# Shaping an antibody Fv against an ArsR family transcriptional regulator

The surface this antibody covers on its target, a bacterial ArsR family transcriptional regulator, spans a helix ending in a glycine-rich loop, the face of a pair of strands, and the start of a later helix. It mixes exposed backbone and nonpolar patches with scattered charges.

Target sequence: MAKALDPHCRAFQSAIDLLARPWTGLILGLLQGGPLRFSELEERAQGVGAKTLSARLKELEARDVVARHVEAGPPVRVRYALTPRGQAFEGVAAAIERWGRVLVAEEAGPRAKTR

Starting heavy and light variable domains: VH: QVQLQQPGAELVKPGASVKLSCKASGYSFAIYYMNWVKQRPGQGLEWIGNVYPGNGDTNYNEKFKNKATLTVDTSSSTAYMQLSSLTSDDSAFYYCVRFEGWESSYWGQGTLVTVSA VL: EIVMTQAAPSVPVTPGESVSISCRSSKSLVGFLGLIRLNWFLQRPGQSPQLLIYRASVRASGVPDRFSGSGSETAFTLRTSRVEAEDVGVYYCMQHSSFSSTFGSGTKLELK

This is the structural model for those sequences.
């Protein structure tokens, strides 16, 4: 066990669990530039498959982090956008990037190739 | 095809309020932030704030928090900015702007507000 | 709060000349995924501003290739080669996020 988490710990853990899903951070980051269609997200998030992208978008939509909007007309168009809740990720992303720089270190001594 | 339509001018008296409109067309109004920008004649640009039309959430430049109120009517695809307690310092062009987009931004033509007794 | 500084209020140019306009920010504008939150606008006399460059270096749709942008975390440059009469106006840099935007004071490009 761990003791049952108080509400602030649950909120923190919920955010961590969401971001730990593969591709979630990247999808949120790409949408910070504005609404995108599914195909545009798939293209910009190179390596994500359509099933994985769809699943992540559904998870984000269910949490009101991403909005899915259907535009009528020929052809019908679907766009994904960050909600204001999703836009709040901007500050989190900056903090993650700063910490990521600390975690990513180039080999300072002899390079692996020289050995 | 994306258009932001604003009235050309508003003449108002000091101490009054005015509500400026910005009618959007050619895109999904609900999912793009609408921004407002002030420009006094011969002066630079100042960001006032924005609104997310999908739920009405707003962000304001601190300088304008007690001057401007941003709202939307999604049924008419229209954004509004109300300016209160008008003074001569409020005489300016006011633009609505959609900044988001991967290839361009879209500006209204601006409304010239003149505060005159 | 992020302060945007354009030190030169005006730059005189001769048609056909190349020119650079500088902008500095008080904080790094490098965001998530390395995306730089810096835009350049041109406001011609009597017109609404027009986006020229976004993400510090990407030309907006319909912008001639004589315009280019470059920059690091806090220092940015807009360059235009072979200046034409239609390039006369005031150039603004702007930092942009969903929470706030800040314009520089502007740099007026004038024909000599």
């Amino acid at each position: 066990m761990a003791k049952a988490l108080d509400p602030h710990c649950r909120a923190f853990q919920s955010a961590i669990d969401l971001l730990a899903r593969p591709w979630t951070g990247l999808i949120l980051g790409l949408l910070q530039g504005g609404p995108l269609r599914f195909s545009e997200l798939e293209e910009r998030a190179q390596g994500v498959g359509a099933k994985t992208l769809s699943a992540r978008l559904k998870e984000l939509e269910a949490r009101d982090v991403v909005a899915r909007h259907v535009e009528a007309g020929p052809p019908v168009r679907v766009r994904y956008a960050l909600t204001p809740r999703g836009q709040a990720f901007e500050g989190v992303a900056a903090a993650i990037e700063r910490w990521g720089r600390v975690l990513v270190a180039e080999e300072a001594g002899p390079r692996a190739k020289t050995r | 095809q994306v258009q932001l339509q604003q009235p050309g001018a508003e003449l108002v008296k000091p101490g009054a309020s005015v509500k400026l409109s910005c009618k959007a067309s050619g895109y999904s109004f609900a999912i793009y932030y609408m921004n407002w920008v002030k420009q006094r004649p011969g002066q630079g640009l100042e960001w006032i704030g924005n609104v997310y039309p999908g739920n009405g959430d707003t962000n304001y430049n601190e300088k304008f928090k007690n001057k401007a109120t941003l709202t939307v009517d999604t049924s008419s695809s229209t954004a509004y900015m109300q300016l209160s307690s008008l003074t001569s310092d409020d005489s300016a062009f006011y633009y609505c702007v959609r900044f988001e987009g991967w290839e361009s931004s879209y500006w209204g033509q601006g409304t010239l507000v003149t505060v005159s007794a | 709060e992020i302060v945007m500084t354009q030190a030169a209020p005006s730059v005189p140019v001769t048609p056909g000349e190349s020119v650079s306009i500088s902008c500095r920010s008080s904080k790094s504008l490098v965001g998530f995924l390395g995306l730089i939150r810096l835009n350049w606008f041109l406001q011609r006399p009597g017109q609404s501003p027009q986006l020229l460059i976004y993400r510090a270096s990407v030309r907006a749709s319909g912008v001639p290739d004589r315009f280019s942008g470059s920059g690091s975390e806090t220092a940015f440059t807009l360059r235009t080669s072979r200046v034409e009469a239609e390039d006369v106006g005031v150039y603004y840099c702007m930092q942009h996020s969903s929470f706030s935007s800040t314009f520089g004071s502007g740099t007026k490009l004038e024909l000599k």

All structures and binding effects described here are computed estimates, and only experiments could confirm them. Antibody residues are labelled heavy or light and numbered sequentially along each chain. Each mutant is built from and compared with the reference, meaning the best design so far.

1. Heavy I31V shortens a CDR-H1 isoleucine that rests against target P35, H69, R79 and A81. This mutant is predicted to bind the target far worse, and I31 stays. No reliable model of the complex emerges, so the new contacts are unknown. Valine lacks just one carbon, which suggests that a close fit matters where the target's loop meets its strands.

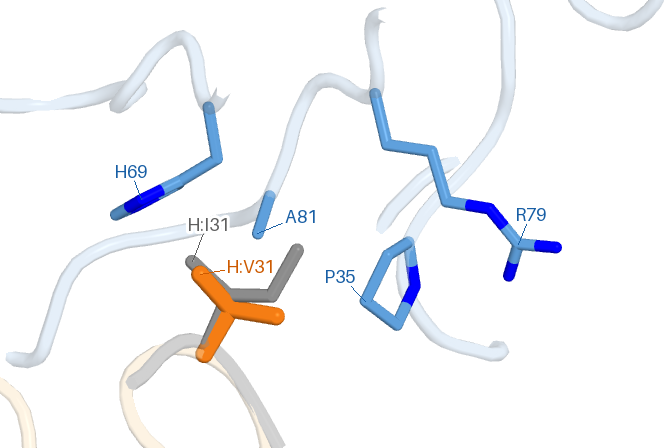
Heavy I31V, with the old side chain in gray, the new one in orange, and target P35, H69, R79 and A81 in blue. Only one of the repeated predictions is pictured each time, with dashes for its possible hydrogen bonds; some don't hold up in repeat predictions, and the text doesn't count them.

2. Heavy W102I replaces a CDR-H3 tryptophan lying against target G33 and R44. Predicted binding is flat, so the reference is unchanged. The isoleucine settles against target L36 instead, and this aliphatic contact may make up for the loss of the ring.

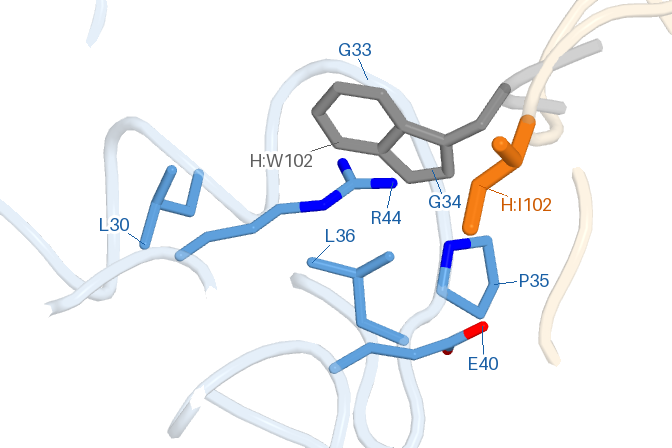
Heavy W102I beside target L30, the G33 to L36 loop, E40 and R44.

3. Heavy S28M/I31W enlarges two CDR-H1 residues. S28 touches target H69 and hydrogen-bonds to target E71, while I31 sits among target P35, H69, R79 and A81. Versus the reference, this mutant is expected to be much the weaker binder, and it is set aside. Its placement on the target is uncertain. Crowding and a lost hydrogen bond are both plausible, but the two mutations cannot be judged separately.

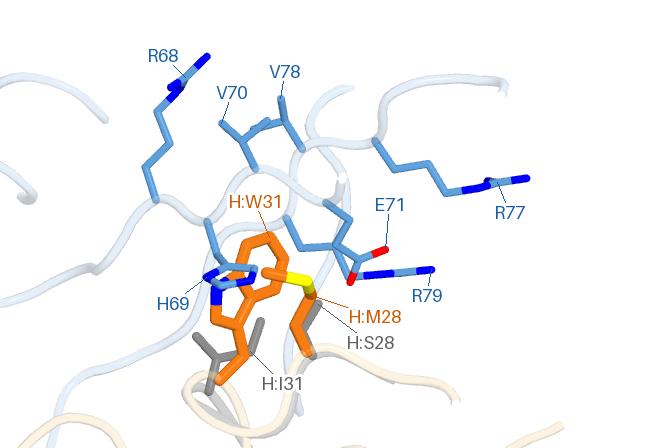
Heavy S28M/I31W laid onto the earlier design's pose, near target H69, E71 and R79.

4. Heavy N55D with light S97N alters a CDR-H2 asparagine that contacts target P84 and a CDR-L3 serine that grazes target E90. The mutant shows far poorer computed binding, and neither mutation is kept. With no dependable structure, contacts cannot explain the drop. The added negative charge, the bulkier light-chain residue or both could be responsible.

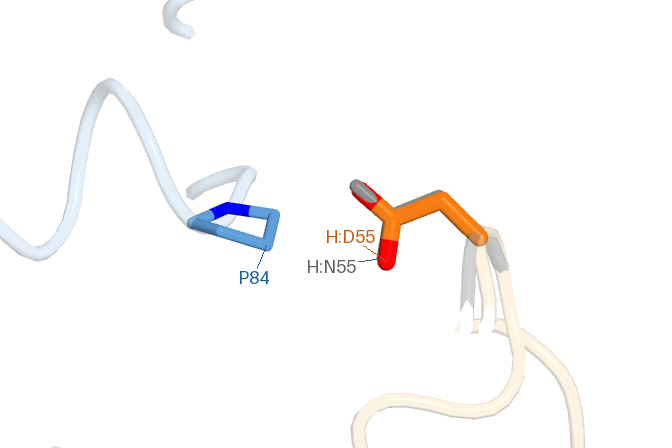
Heavy N55D beside target P84.

5. Heavy S104P changes a CDR-H3 serine that has no stable contact with the target. Grafting it onto the reference greatly improves the predicted grip, and this mutant becomes the reference. The proline makes no lasting contact either, but hydrogen bonds appear elsewhere: heavy W102 bonds to the backbone of target L30 and G33, and light R37 to that of target Q32. Proline restricts backbone rotation, so it probably holds CDR-H3 in a shape that suits the end of this target helix.

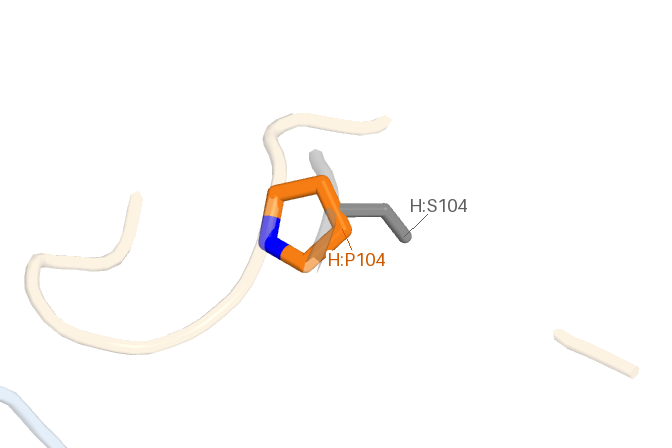
Heavy S104P, with no target residue close enough to be drawn.

6. Light L35D puts a charge in place of a CDR-L1 leucine that only brushes target Q32 and G33. The mutant is modelled to bind about as well as the reference and is not carried forward. The aspartate has no persistent partner, while light F32 picks up a contact with target F89. Light position 35 appears too peripheral for this change to matter.

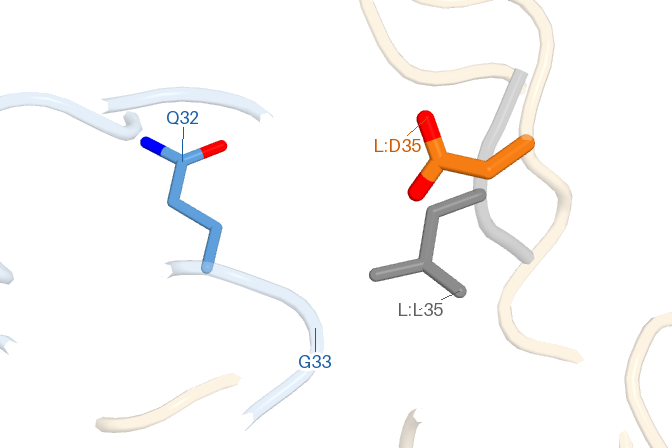
Light L35D near target Q32 and G33.

7. Heavy E100T removes a CDR-H3 charge that skims target G33, G34 and P35. The prediction is that binding stays level, and E100 remains. Threonine still grazes the two glycines. Elsewhere, light F32 gains a contact with target L26 and a backbone hydrogen bond to target E97, and light S98 bonds to target E90. These additions bring no evident net benefit, and the glutamate's charge seems dispensable.

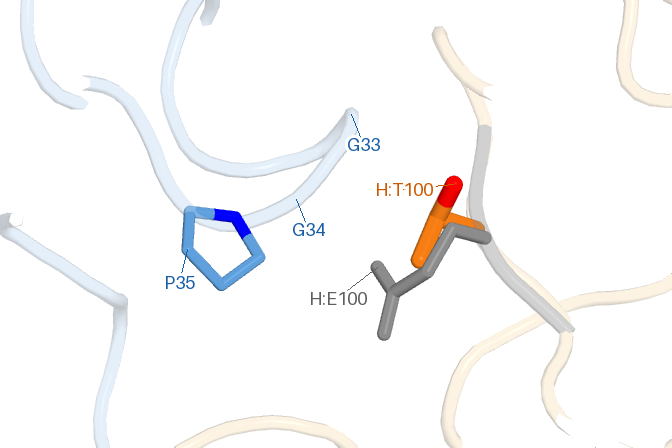
Heavy E100T alongside target G33, G34 and P35.

8. Heavy Y32F with light F99Y takes a hydroxyl from a ring on target P35 and adds one to a ring on target Q87 and A88. Against the reference, this is predicted to be the weaker binder, and both mutations are dropped. Heavy F32 keeps its contact and reaches target R79, while light Y99 hydrogen-bonds to the backbone of target Q87 and A88. However, light R55 now lies near target R44. Repulsion between the arginines may outweigh the gains, though neither mutation can be singled out.

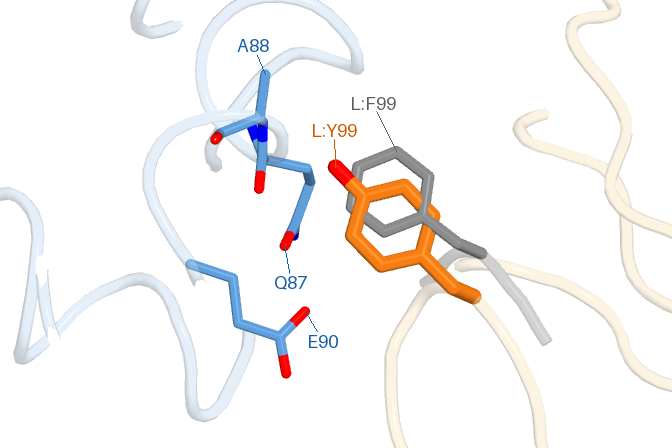
Light F99Y with target Q87, A88 and E90.

9. Heavy W102N replaces the tryptophan that now lies against target L30, G33 and L36 and hydrogen-bonds to the backbone of the first two. The mutant shows essentially unchanged predicted binding, so W102 stays. Asparagine keeps only the contact and backbone-to-backbone bond with target G33. Since isoleucine is also tolerated, the large ring seems optional, and a main-chain bond does not require it.

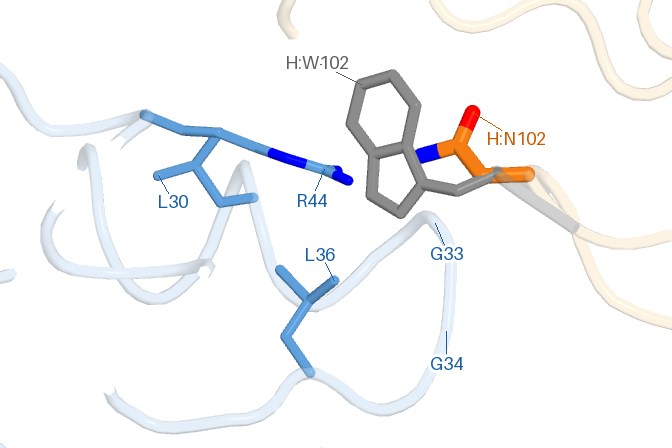
Heavy W102N among target L30, G33, G34, L36 and R44.

10. Heavy Y33L exchanges a CDR-H1 ring resting on target Q87 for a smaller aliphatic group. Adding it to the reference leaves the computed grip about the same, and it is not retained. Leucine hardly reaches target Q87, and light S98 loses its hydrogen bond to that residue. Both interactions probably contribute little, as is common around an exposed glutamine that water can also satisfy.

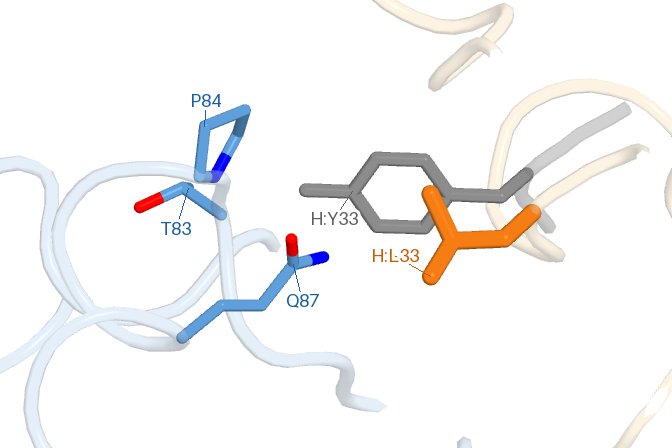
Heavy Y33L near target T83, P84 and Q87.

11. Heavy N55F introduces an aromatic ring where asparagine now makes only glancing contact with target P84. The mutant is predicted to bind worse, and N55 stays. Phenylalanine lies against target T83 and P84, so the contacts alone do not explain the loss. This part of CDR-H2 may depend on the backbone shape or solvation that asparagine allows.

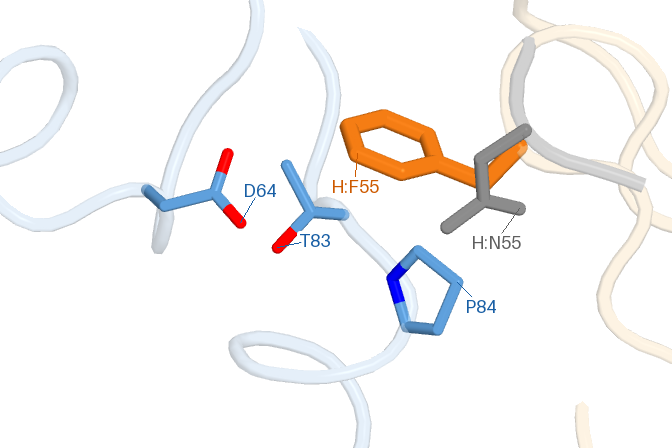
Heavy N55F with target D64, T83 and P84.

12. Heavy S28H replaces the serine that touches target H69 and E71 and hydrogen-bonds to the latter. Computed binding is sharply down, and the reference stands. Histidine still touches both residues, but the hydrogen bond is gone. A short hydroxyl probably meets the glutamate at a distance and angle that the ring cannot match, a reading also consistent with heavy S28M/I31W.

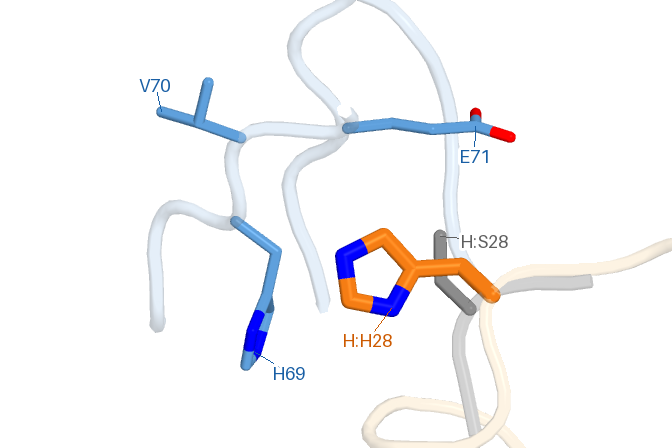
Heavy S28H beside target H69, V70 and E71.

13. Heavy N55D/D57G moves a negative charge along CDR-H2, where N55 grazes target P84 and D57 rests against it. Versus the reference, the mutant is expected to be a far weaker binder, and it is discarded. D55 contacts the proline, G57 loses its hold, and light R55 again approaches the like-charged target R44. Glycine may also loosen the loop. Heavy N55D has now appeared in two large predicted losses, which casts suspicion on it without isolating it.

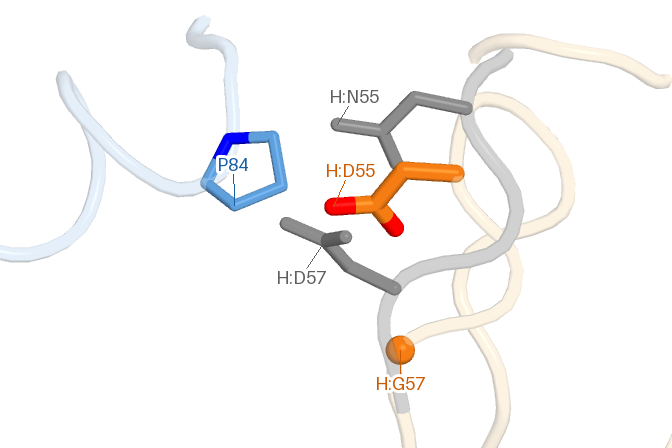
Heavy N55D/D57G around target P84.

14. Heavy Y52W enlarges a CDR-H2 ring that sits on target P84. The mutant shows better predicted binding and becomes the reference, carrying heavy S104P with it. Tryptophan keeps the proline contact and extends to target A67 and T83, while heavy Y32 gains a contact with target R79. The broader indole probably covers this largely nonpolar patch more completely.

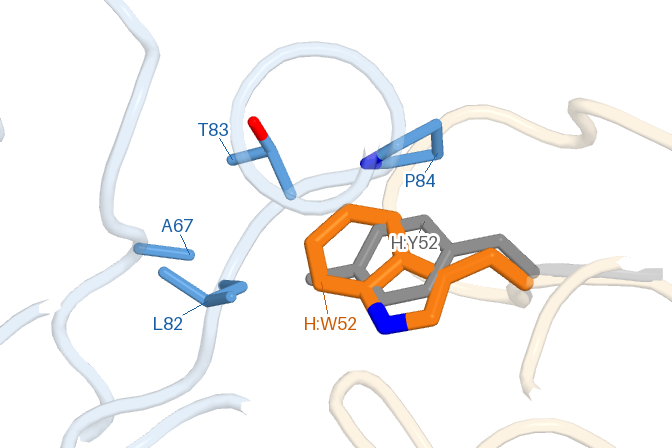
Heavy Y52W with target A67, L82, T83 and P84.

15. Light S97R/F99L changes two CDR-L3 residues, a serine at the fringe of target E90 and a phenylalanine against target Q87. Placing them on the reference leaves its modelled grip about unchanged, and neither is adopted. Despite its opposite charge, arginine only brushes target E90. Leucine makes no consistent contact, and light S98 loses its hydrogen bond to target Q87. This edge again looks tolerant, although opposing effects could be cancelling.

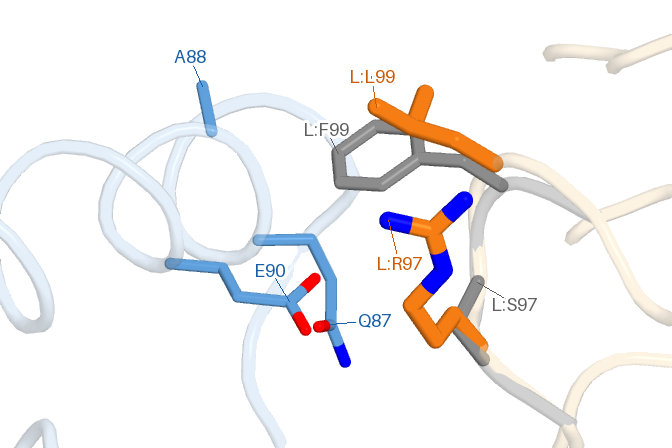
Light S97R/F99L near target Q87, A88 and E90.

16. Heavy F99I/G101A alters two CDR-H3 residues. F99 has no regular target contact, and G101 forms a backbone-to-backbone hydrogen bond with target G33. Predicted binding is up, and both mutations join the reference. I99 also lacks a target contact, while A101 keeps the bond and now nestles against target G33. Heavy E100 and W102 both gain contact with target G34. Alanine may fill a small gap and stiffen the loop, and isoleucine may adjust its base, but the credit belongs to the pair.

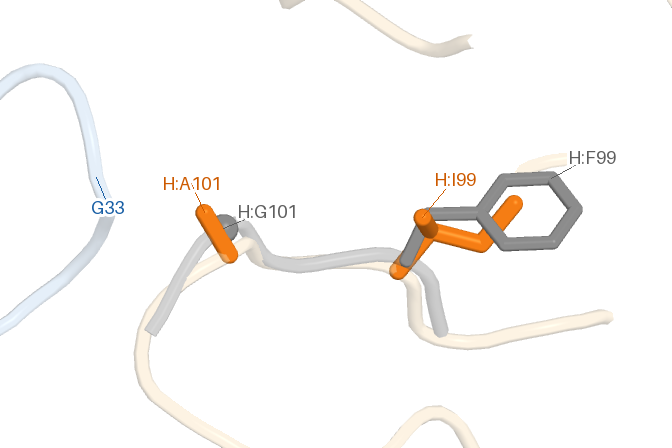
Heavy F99I/G101A with target G33.

The best design overall carries heavy Y52W/F99I/G101A/S104P and the original light chain. It is predicted to bind far better than the starting antibody, and its interface is modelled with confidence.

Final sequences: VH: QVQLQQPGAELVKPGASVKLSCKASGYSFAIYYMNWVKQRPGQGLEWIGNVWPGNGDTNYNEKFKNKATLTVDTSSSTAYMQLSSLTSDDSAFYYCVRIEAWEPSYWGQGTLVTVSA VL: EIVMTQAAPSVPVTPGESVSISCRSSKSLVGFLGLIRLNWFLQRPGQSPQLLIYRASVRASGVPDRFSGSGSETAFTLRTSRVEAEDVGVYYCMQHSSFSSTFGSGTKLELK

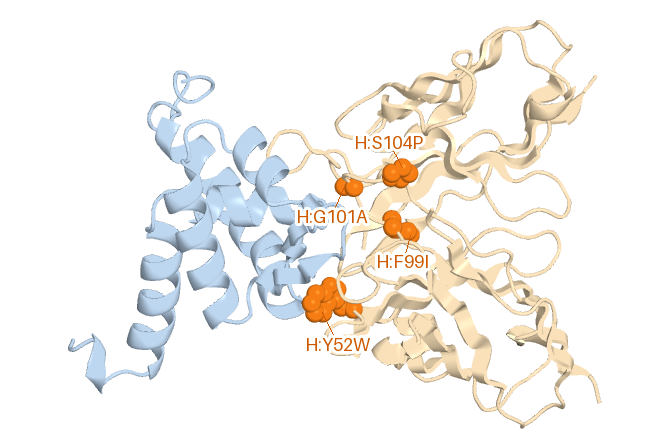
The whole final complex, with the target in pale blue, the antibody in pale orange and the side chains that differ from the start as orange spheres.

The predictions favor a binder that holds this target mainly through its three heavy-chain loops. On the strands, they favor a small hydrogen-bonding serine at heavy 28, facing target H69 and E71, and a closely fitting isoleucine at heavy 31. Over target A67, T83 and P84, they favor a broad tryptophan at heavy 52, with heavy N55 and D57 left in place. Along target L30 to G34, they favor a CDR-H3 shaped for hydrogen bonding to the backbone, with proline at heavy 104 and the heavy I99/A101 pair.

In the final model, heavy E103 and light R37 add salt bridges to target R79 and E90 respectively, and light F32 and L33 cover target L26, G29 and L30, though no mutant tests these positions. Heavy 33, 100 and 102 and light 35 accept the substitutions tried. The predictions argue against shortening heavy 31, putting bulk at heavy 28 or 55, or rearranging the charges of CDR-H2, and possibly against bringing light R55 close to target R44. Extra contacts alone do not ensure better predicted binding, and a residue away from the interface may help by positioning those within it.